The target is dihydrofolate reductase, with the sequence: MELVLIAAMDRNNAIGRDNDLPWRLPDDLKRFKALTLGKPVLMGRKTAQSLGRALPGRLNLVLTRSGQVPFEAMQPVASLEDAQRLASEAGAGELCVIGGGEIYALCLPLATRMHLTHVDTVVEAADAFFPRFDASQWRVTACEAHAADERHRFAFEFVDYQHA

The starting design is an 85-residue minibinder: MRRRFRRDMSDDEREREIRRLIRKVRRRLKRHGVPADLIDAAVDALEQARTPDQFLNRLLRFLIVNSLDDAEDDVYEDLAREIEQ

Here is the predicted structure of the unmutated complex.
């Protein structure tokens, strides 16, 4: 079972402000859908709440101690090990970790791949962050730069990492 | 020329504009044949927005992750142009 982190962050690893994304990047959202569709996804309760419903076409796993989830088609898990077991039982080869900051921090030590979007900005008063990681322990396997344009206020870069 | 959100807008003015924008989104999603329960989920997410950027972020995310890309121009792009004027 491969554990894969999927996140978008600014130059200081900020991933959110006021429980929301601090930018609007349509191509990043389309990439997120393409990377996760047909796969199990793991998230914390705050991220689950922010979605407004279970993501269609994906097994939605929510890491929670209470056993409660915000939406009916989501499935609670008590541990990362339980999430990996359920993903494997569903026939998946990878589990996509989609946030938030605490869930990324829990999963990073066990992750084998990351799909990160590096957004060329600095968010004022950010309150959620992707964990710092030692880039020397990761090999870049793909990199795709995107300039700002009519629909994207900031430049950004898709960078794929594999644990060395 | 219309300014839908200003930084100095009162709480009452902001709430009225959010409700107006939500009515537009509901109508346009219905026109695209979106099921009522999915429209209600979108409205719930949009009602929590406190700023124009949050509103647009939530709307775009909802359309893309729920595979409503064919409604993007009618529902998102026109509204984004209106708000970002």
């Amino acid at each position: 079972m491969e554990l894969v982190l999927i996140a978008a962050m600014d130059r200081n690893n900020a991933i959110g402000r006021d429980n929301d994304l601090p930018w609007r990047l349509p191509d990043d959202l389309k990439r997120f859908k393409a990377l996760t569709l047909g796969k199990p996804v793991l998230m914390g309760r705050k991220t689950a709440q922010s979605l407004g419903r279970a993501l269609p076409g994906r097994l939605n796993l929510v890491l929670t101690r209470s056993g409660q989830v915000p939406f009916e088609a989501m499935q609670p898990v008590a541990s990362l090990e339980d999430a990996q077991r359920l993903a494997s039982e569903a026939g998946a080869g990878e589990l996509c970790v989609i946030g938030g900051g605490e869930i990324y921090a829990l999963c990073l030590p066990l992750a084998t791949r990351m799909h990160l979007t590096h957004v060329d900005t600095v968010v004022e008063a950010a309150d959620a962050f992707f964990p710092r990681f030692d880039a020397s322990q990761w090999r870049v396997t793909a990199c795709e730069a995107h300039a700002a344009d009519e629909r994207h206020r900031f430049a950004f870069e898709f960078v794929d990492y594999q644990h060395a | 020329m219309r300014r839908r959100f200003r930084r100095d807008m009162s709480d009452d003015e902001r709430e009225r504009e959010i409700r107006r924008l939500i009515r537009k989104v509901r109508r346009r999603l219905k026109r695209h044949g979106v099921p009522a329960d999915l429209i209600d989920a979108a409205v719930d997410a949009l009602e929590q927005a406190r700023t124009p950027d949050q509103f647009l972020n939530r709307l775009l995310r909802f359309l893309i992750v729920n595979s409503l890309d064919d409604a993007e121009d009618d529902v998102y792009e026109d509204l984004a142009r209106e708000i970002e004027q």

The site combines helices and loops. Target helices supply the nonpolar P26, L29, F32 and L51, together with K30, K33 and S50. Target loops add L21 and L55, the acidic D18 and D20, and the arginines R24, R53, R58 and R151. The binder lays its third helix across this surface, while its fourth helix offers acidic side chains to the target's basic ones.

All structures and binding outcomes here are computational estimates, and none has been measured. Each round makes one mutation in the current lead, the best design so far, and is judged against it.

Round 1 makes N57T in the binder's third helix, and the mutant is expected to be a much stronger binder. N57 hydrogen bonds to target R24 and to the backbone of target L21. Threonine instead packs against both residues. Elsewhere, binder Q54 gains a hydrogen bond to target D20, and binder I64 gains a backbone hydrogen bond to target K33. A short side chain with a methyl group probably fits this loop more snugly than an amide does, though the neighbouring gains may contribute. N57T is carried forward.

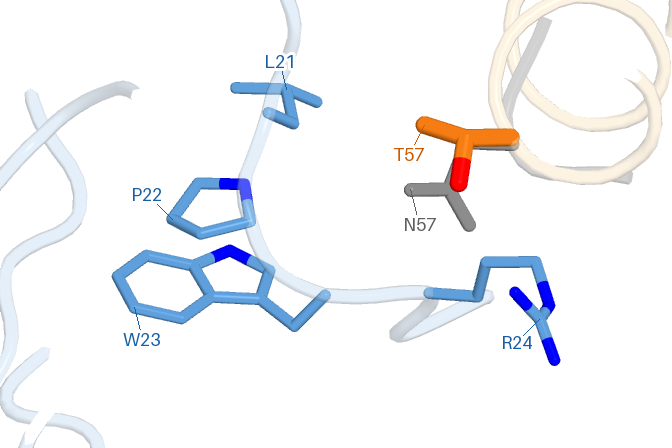
N57T beside target L21, P22, W23 and R24, with the old side chain in gray, the new one in orange and target residues in blue. In every panel, a dashed line is a polar contact in that particular model; some don't hold up in repeat predictions, and the text doesn't count them.

Round 2 tries L60D, one turn along the same helix. The predicted effect is strongly negative. L60 rests against target R24, P26 and L29, and with aspartate in its place the binder has no reliably modelled pose. A nearby arginine might seem to invite an acid, but proline and leucine offer a charge no compensation for leaving water. The likely cost is the loss of nonpolar packing, and L60 stays.

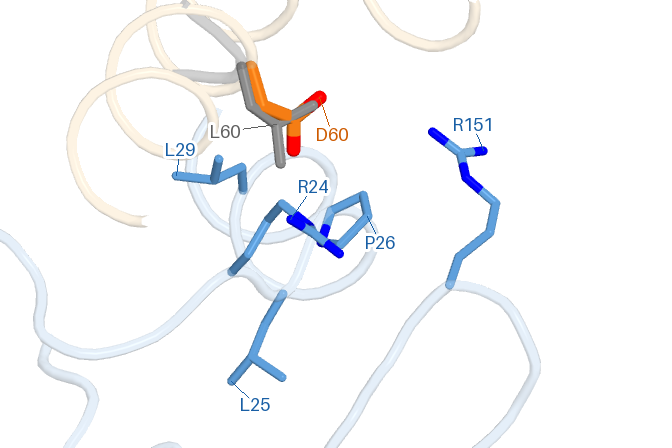
L60D with target R24, L25, P26, L29 and R151.

In round 3, R58W is predicted to impair binding severely. Binder R58, on the third helix, lies against target D20 and forms a salt bridge with it. Tryptophan is uncharged and only grazes D20. Binder T57 also loses its packing on target L21, and binder R61 its packing on target L29 and S50, while binder I64 gains contact with target K33. The salt bridge may therefore help seat this whole stretch of helix. The lead keeps its arginine.

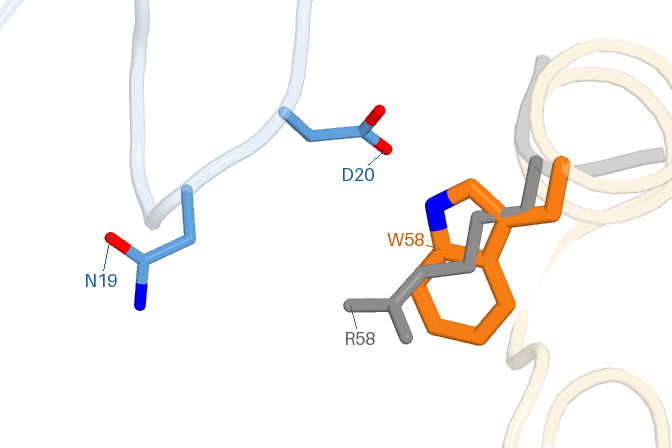
R58W near target N19 and D20.

Round 4 brings D69E, in the binder's fourth helix, which is predicted to be harmless but no improvement. Both acids form a salt bridge with target K33, plausibly because a flexible lysine can accommodate the extra methylene. The backbone hydrogen bond from binder I64 to K33 disappears, with little apparent consequence. The mutation is not adopted.

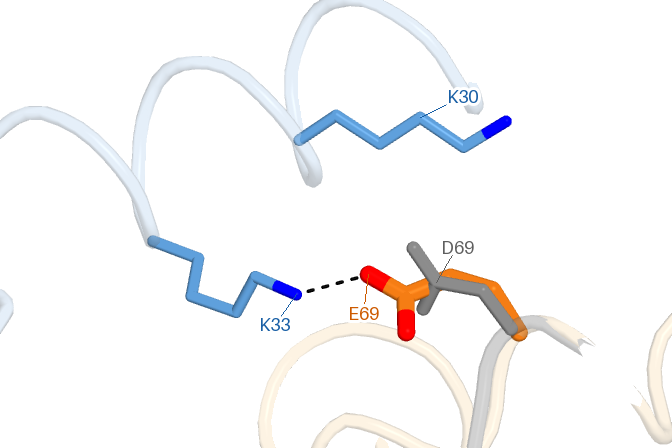
D69E alongside target K30 and K33.

Round 5 tests L60Y, and the mutant underperforms in silico by a wide margin. Where leucine fits against target R24, P26 and L29, tyrosine leaves the complex without a dependable pose, so there are no new contacts to interpret. A small acid and a large aromatic both fare badly here, which suggests that the spot needs nonpolar character and a leucine-like size together. L60 is retained.

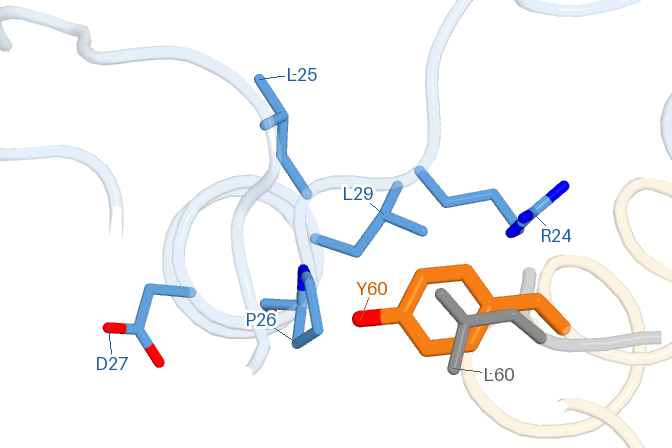
L60Y with target R24, L25, P26, D27 and L29.

Round 6 introduces R61M on the third helix, and it is predicted to be helpful. In the current lead, binder R61 packs against target L29 and S50 and hydrogen bonds to S50, including its backbone. Methionine keeps only the L29 packing. Fewer contacts can thus accompany a better prediction. One reading is that the arginine's hydrogen bonds do not repay the cost of holding a charge beside a nonpolar patch, whereas methionine supplies a flexible, uncharged chain. R61M joins N57T in the lead.

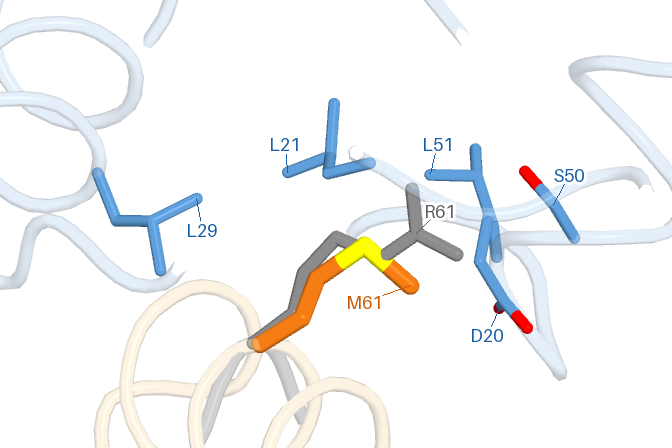
R61M among target D20, L21, L29, S50 and L51.

Round 7 makes L38V in the binder's second helix, a mutation predicted to improve binding. L38 packs against target R53, which the shorter valine scarcely reaches. Binder A41 now packs against R53 instead, and the backbone hydrogen bond between binder I64 and target K33 is lost. Trimming the side chain may let R53 settle closer to the helix, although the contacts alone do not establish this. The current lead now carries N57T, R61M and L38V.

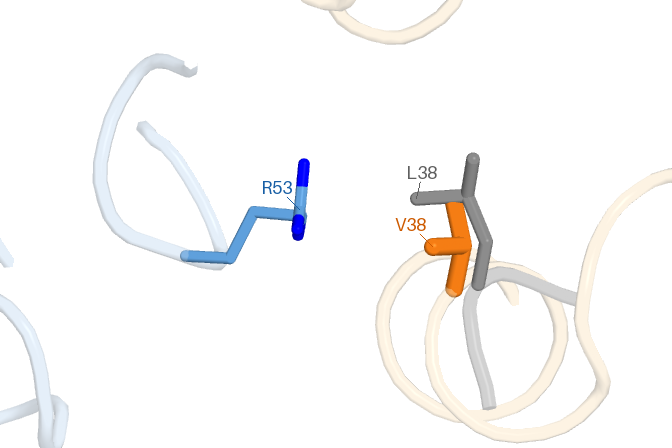
L38V next to target R53.

With Y76N, in round 8, the design is expected to be a weaker binder. Y76 extends from the fourth helix to pack against target R24 and hydrogen bond with it. Asparagine makes no persistent contact with the target. Although it can form hydrogen bonds, it probably lacks the reach to do so here, and it has no ring to lay against the arginine. The tyrosine stays.

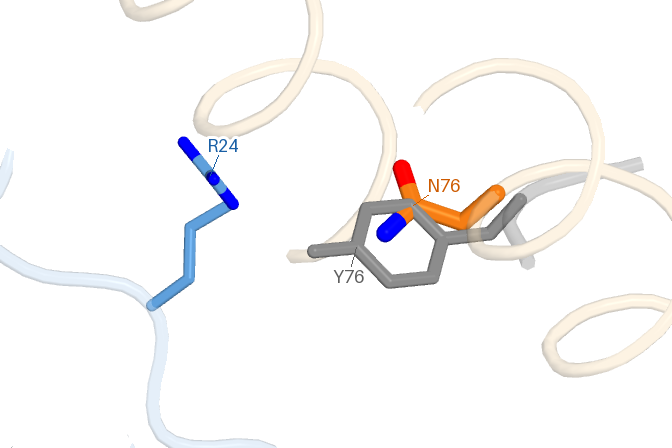
Y76N next to target R24.

Round 9 tries V65L on the third helix, and the predicted effect is neutral. Valine and leucine both pack against target F32 and L55, and both make a backbone hydrogen bond to the target's R58. This nonpolar patch seems to have room for another carbon without rewarding it. The lead keeps V65.

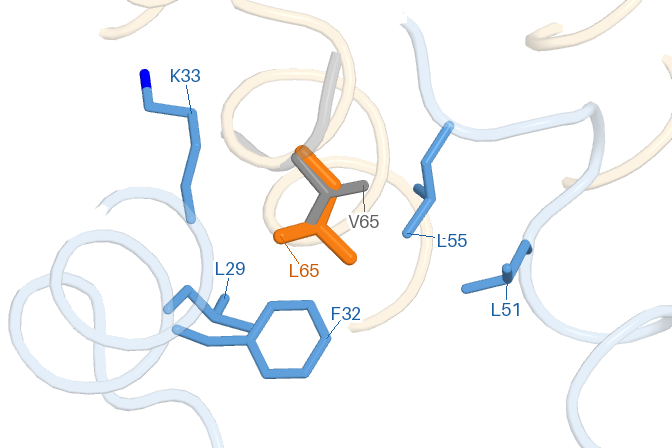
V65L among target L29, F32, K33, L51 and L55.

Round 10 returns to D69E, now in a lead that includes R61M and L38V, and the mutant performs about the same in silico. Glutamate again preserves the salt bridge to target K33. This time binder D73 also gains a salt bridge to target R151, a reminder that an added charge pair need not improve the prediction. D69 remains.

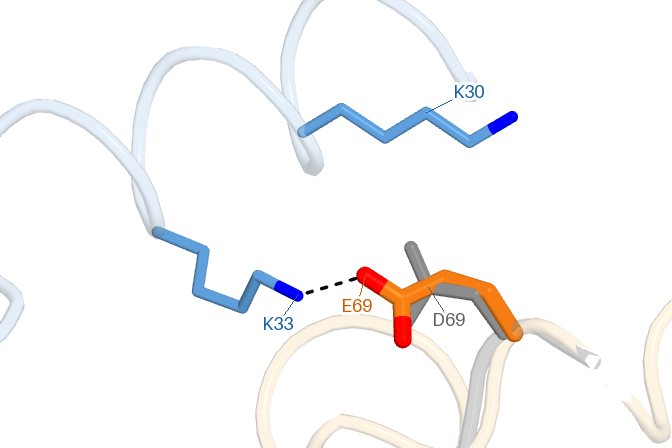
D69E in the updated lead, with target K30 and K33.

In round 11, R2K is predicted to leave binding essentially unchanged. The position lies in a loop at the binder's N terminus, and neither side chain holds a contact with the target. Exchanging one positive residue for another so far from the site would be expected to matter little. It is not carried forward.

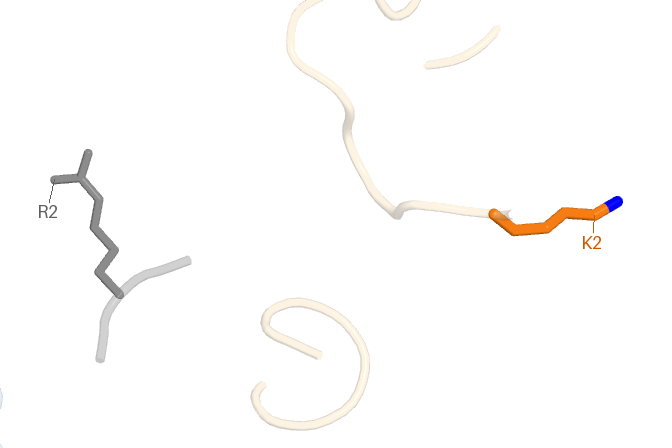
R2K, with the old binder laid onto the new pose and no target residue close enough to draw.

Round 12 makes V43A, which is predicted to be harmless. This residue shares the second helix with V38 and A41, but neither valine nor alanine here engages the target steadily. The helix apparently tolerates the smaller side chain with no gain at the interface, so the lead is unchanged.

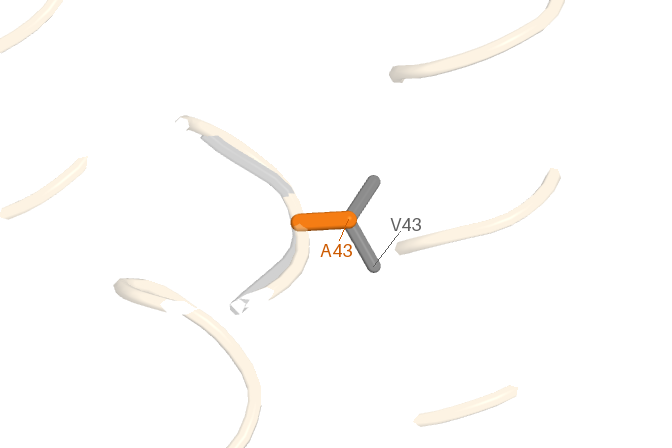
V43A, with no target residue near enough to be shown.

Round 13 tests E72L in the fourth helix, and the mutant is expected to bind about as well as the current lead. E72 forms salt bridges with target K30 and R151, while leucine merely brushes K30. The contacts do not explain why the loss costs so little. Perhaps these pairs add little over each charge's interaction with water. E72 is kept.

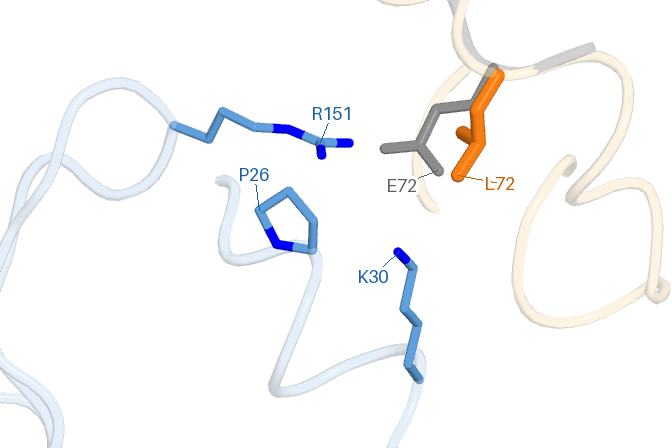
E72L near target P26, K30 and R151.

For F62I, in round 14, the predicted effect is large and negative. F62, on the third helix, packs against target R53, whereas isoleucine has no lasting target contact. Binder A41 also loses its contact with R53, and binder M61 its contact with target L29. Both side chains are hydrophobic, so shape is the likely difference: the flat ring may support the arginine and the surrounding packing in a way a shorter, branched chain cannot. F62 stays.

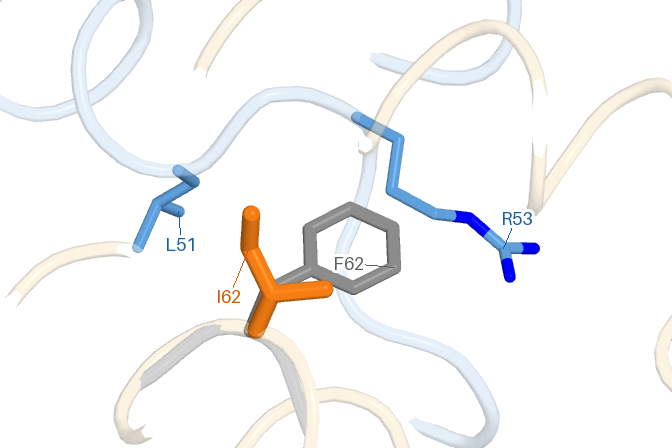
F62I with target L51 and R53.

Round 15 makes R58N in the binder, and it is predicted to be very harmful. Arginine's packing and salt bridge with target D20 give way to a glancing contact, and binder T57 loses its packing on target L21. Tryptophan causes these same losses. Since a bulky residue and a small polar one both do poorly, the missing feature is probably a positive charge on a long side chain. The arginine is retained.

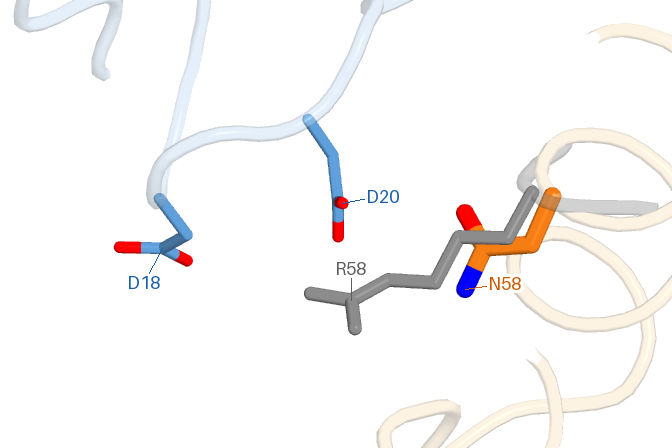
R58N near target D18 and D20.

The best design overall combines L38V, N57T and R61M. It has a confidently modelled interface and is predicted to bind far better than the start. Its sequence is: MRRRFRRDMSDDEREREIRRLIRKVRRRLKRHGVPADVIDAAVDALEQARTPDQFLTRLLMFLIVNSLDDAEDDVYEDLAREIEQ

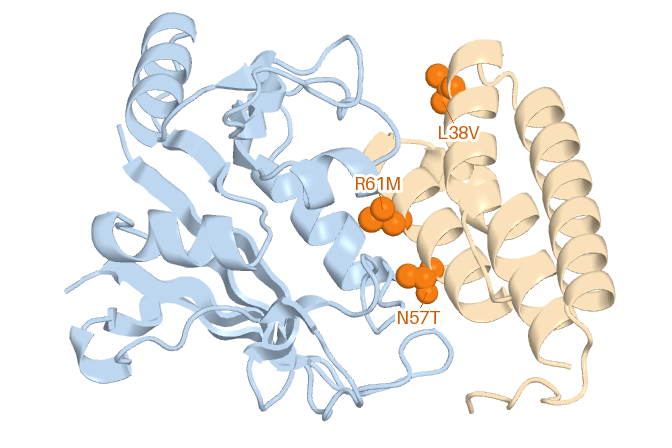
The final complex, with the target in pale blue, the binder in pale orange and the side chains that differ from the start as orange spheres.

For this target, the predictions favor an interface carried by the binder's third helix. They favor leucine at binder position 60 against target R24, P26 and L29, and methionine over arginine at 61, beside target L29. Position 57 does better with a compact threonine against target L21 and R24, and 58 calls for arginine to pair with target D20. Valine or leucine serves at 65, on target F32 and L55.

Around the target's arginines, the predictions favor aromatic rings: binder F62 on target R53, and binder Y76 on target R24. Near R53 they also prefer valine to leucine at binder position 38. The acidic positions tested are more forgiving, since 69 accepts either acid and 72 can give up its charge. The changes to avoid are an acid or a bulky aromatic at 60, loss of the positive charge at 58, and smaller replacements for the rings at 62 and 76.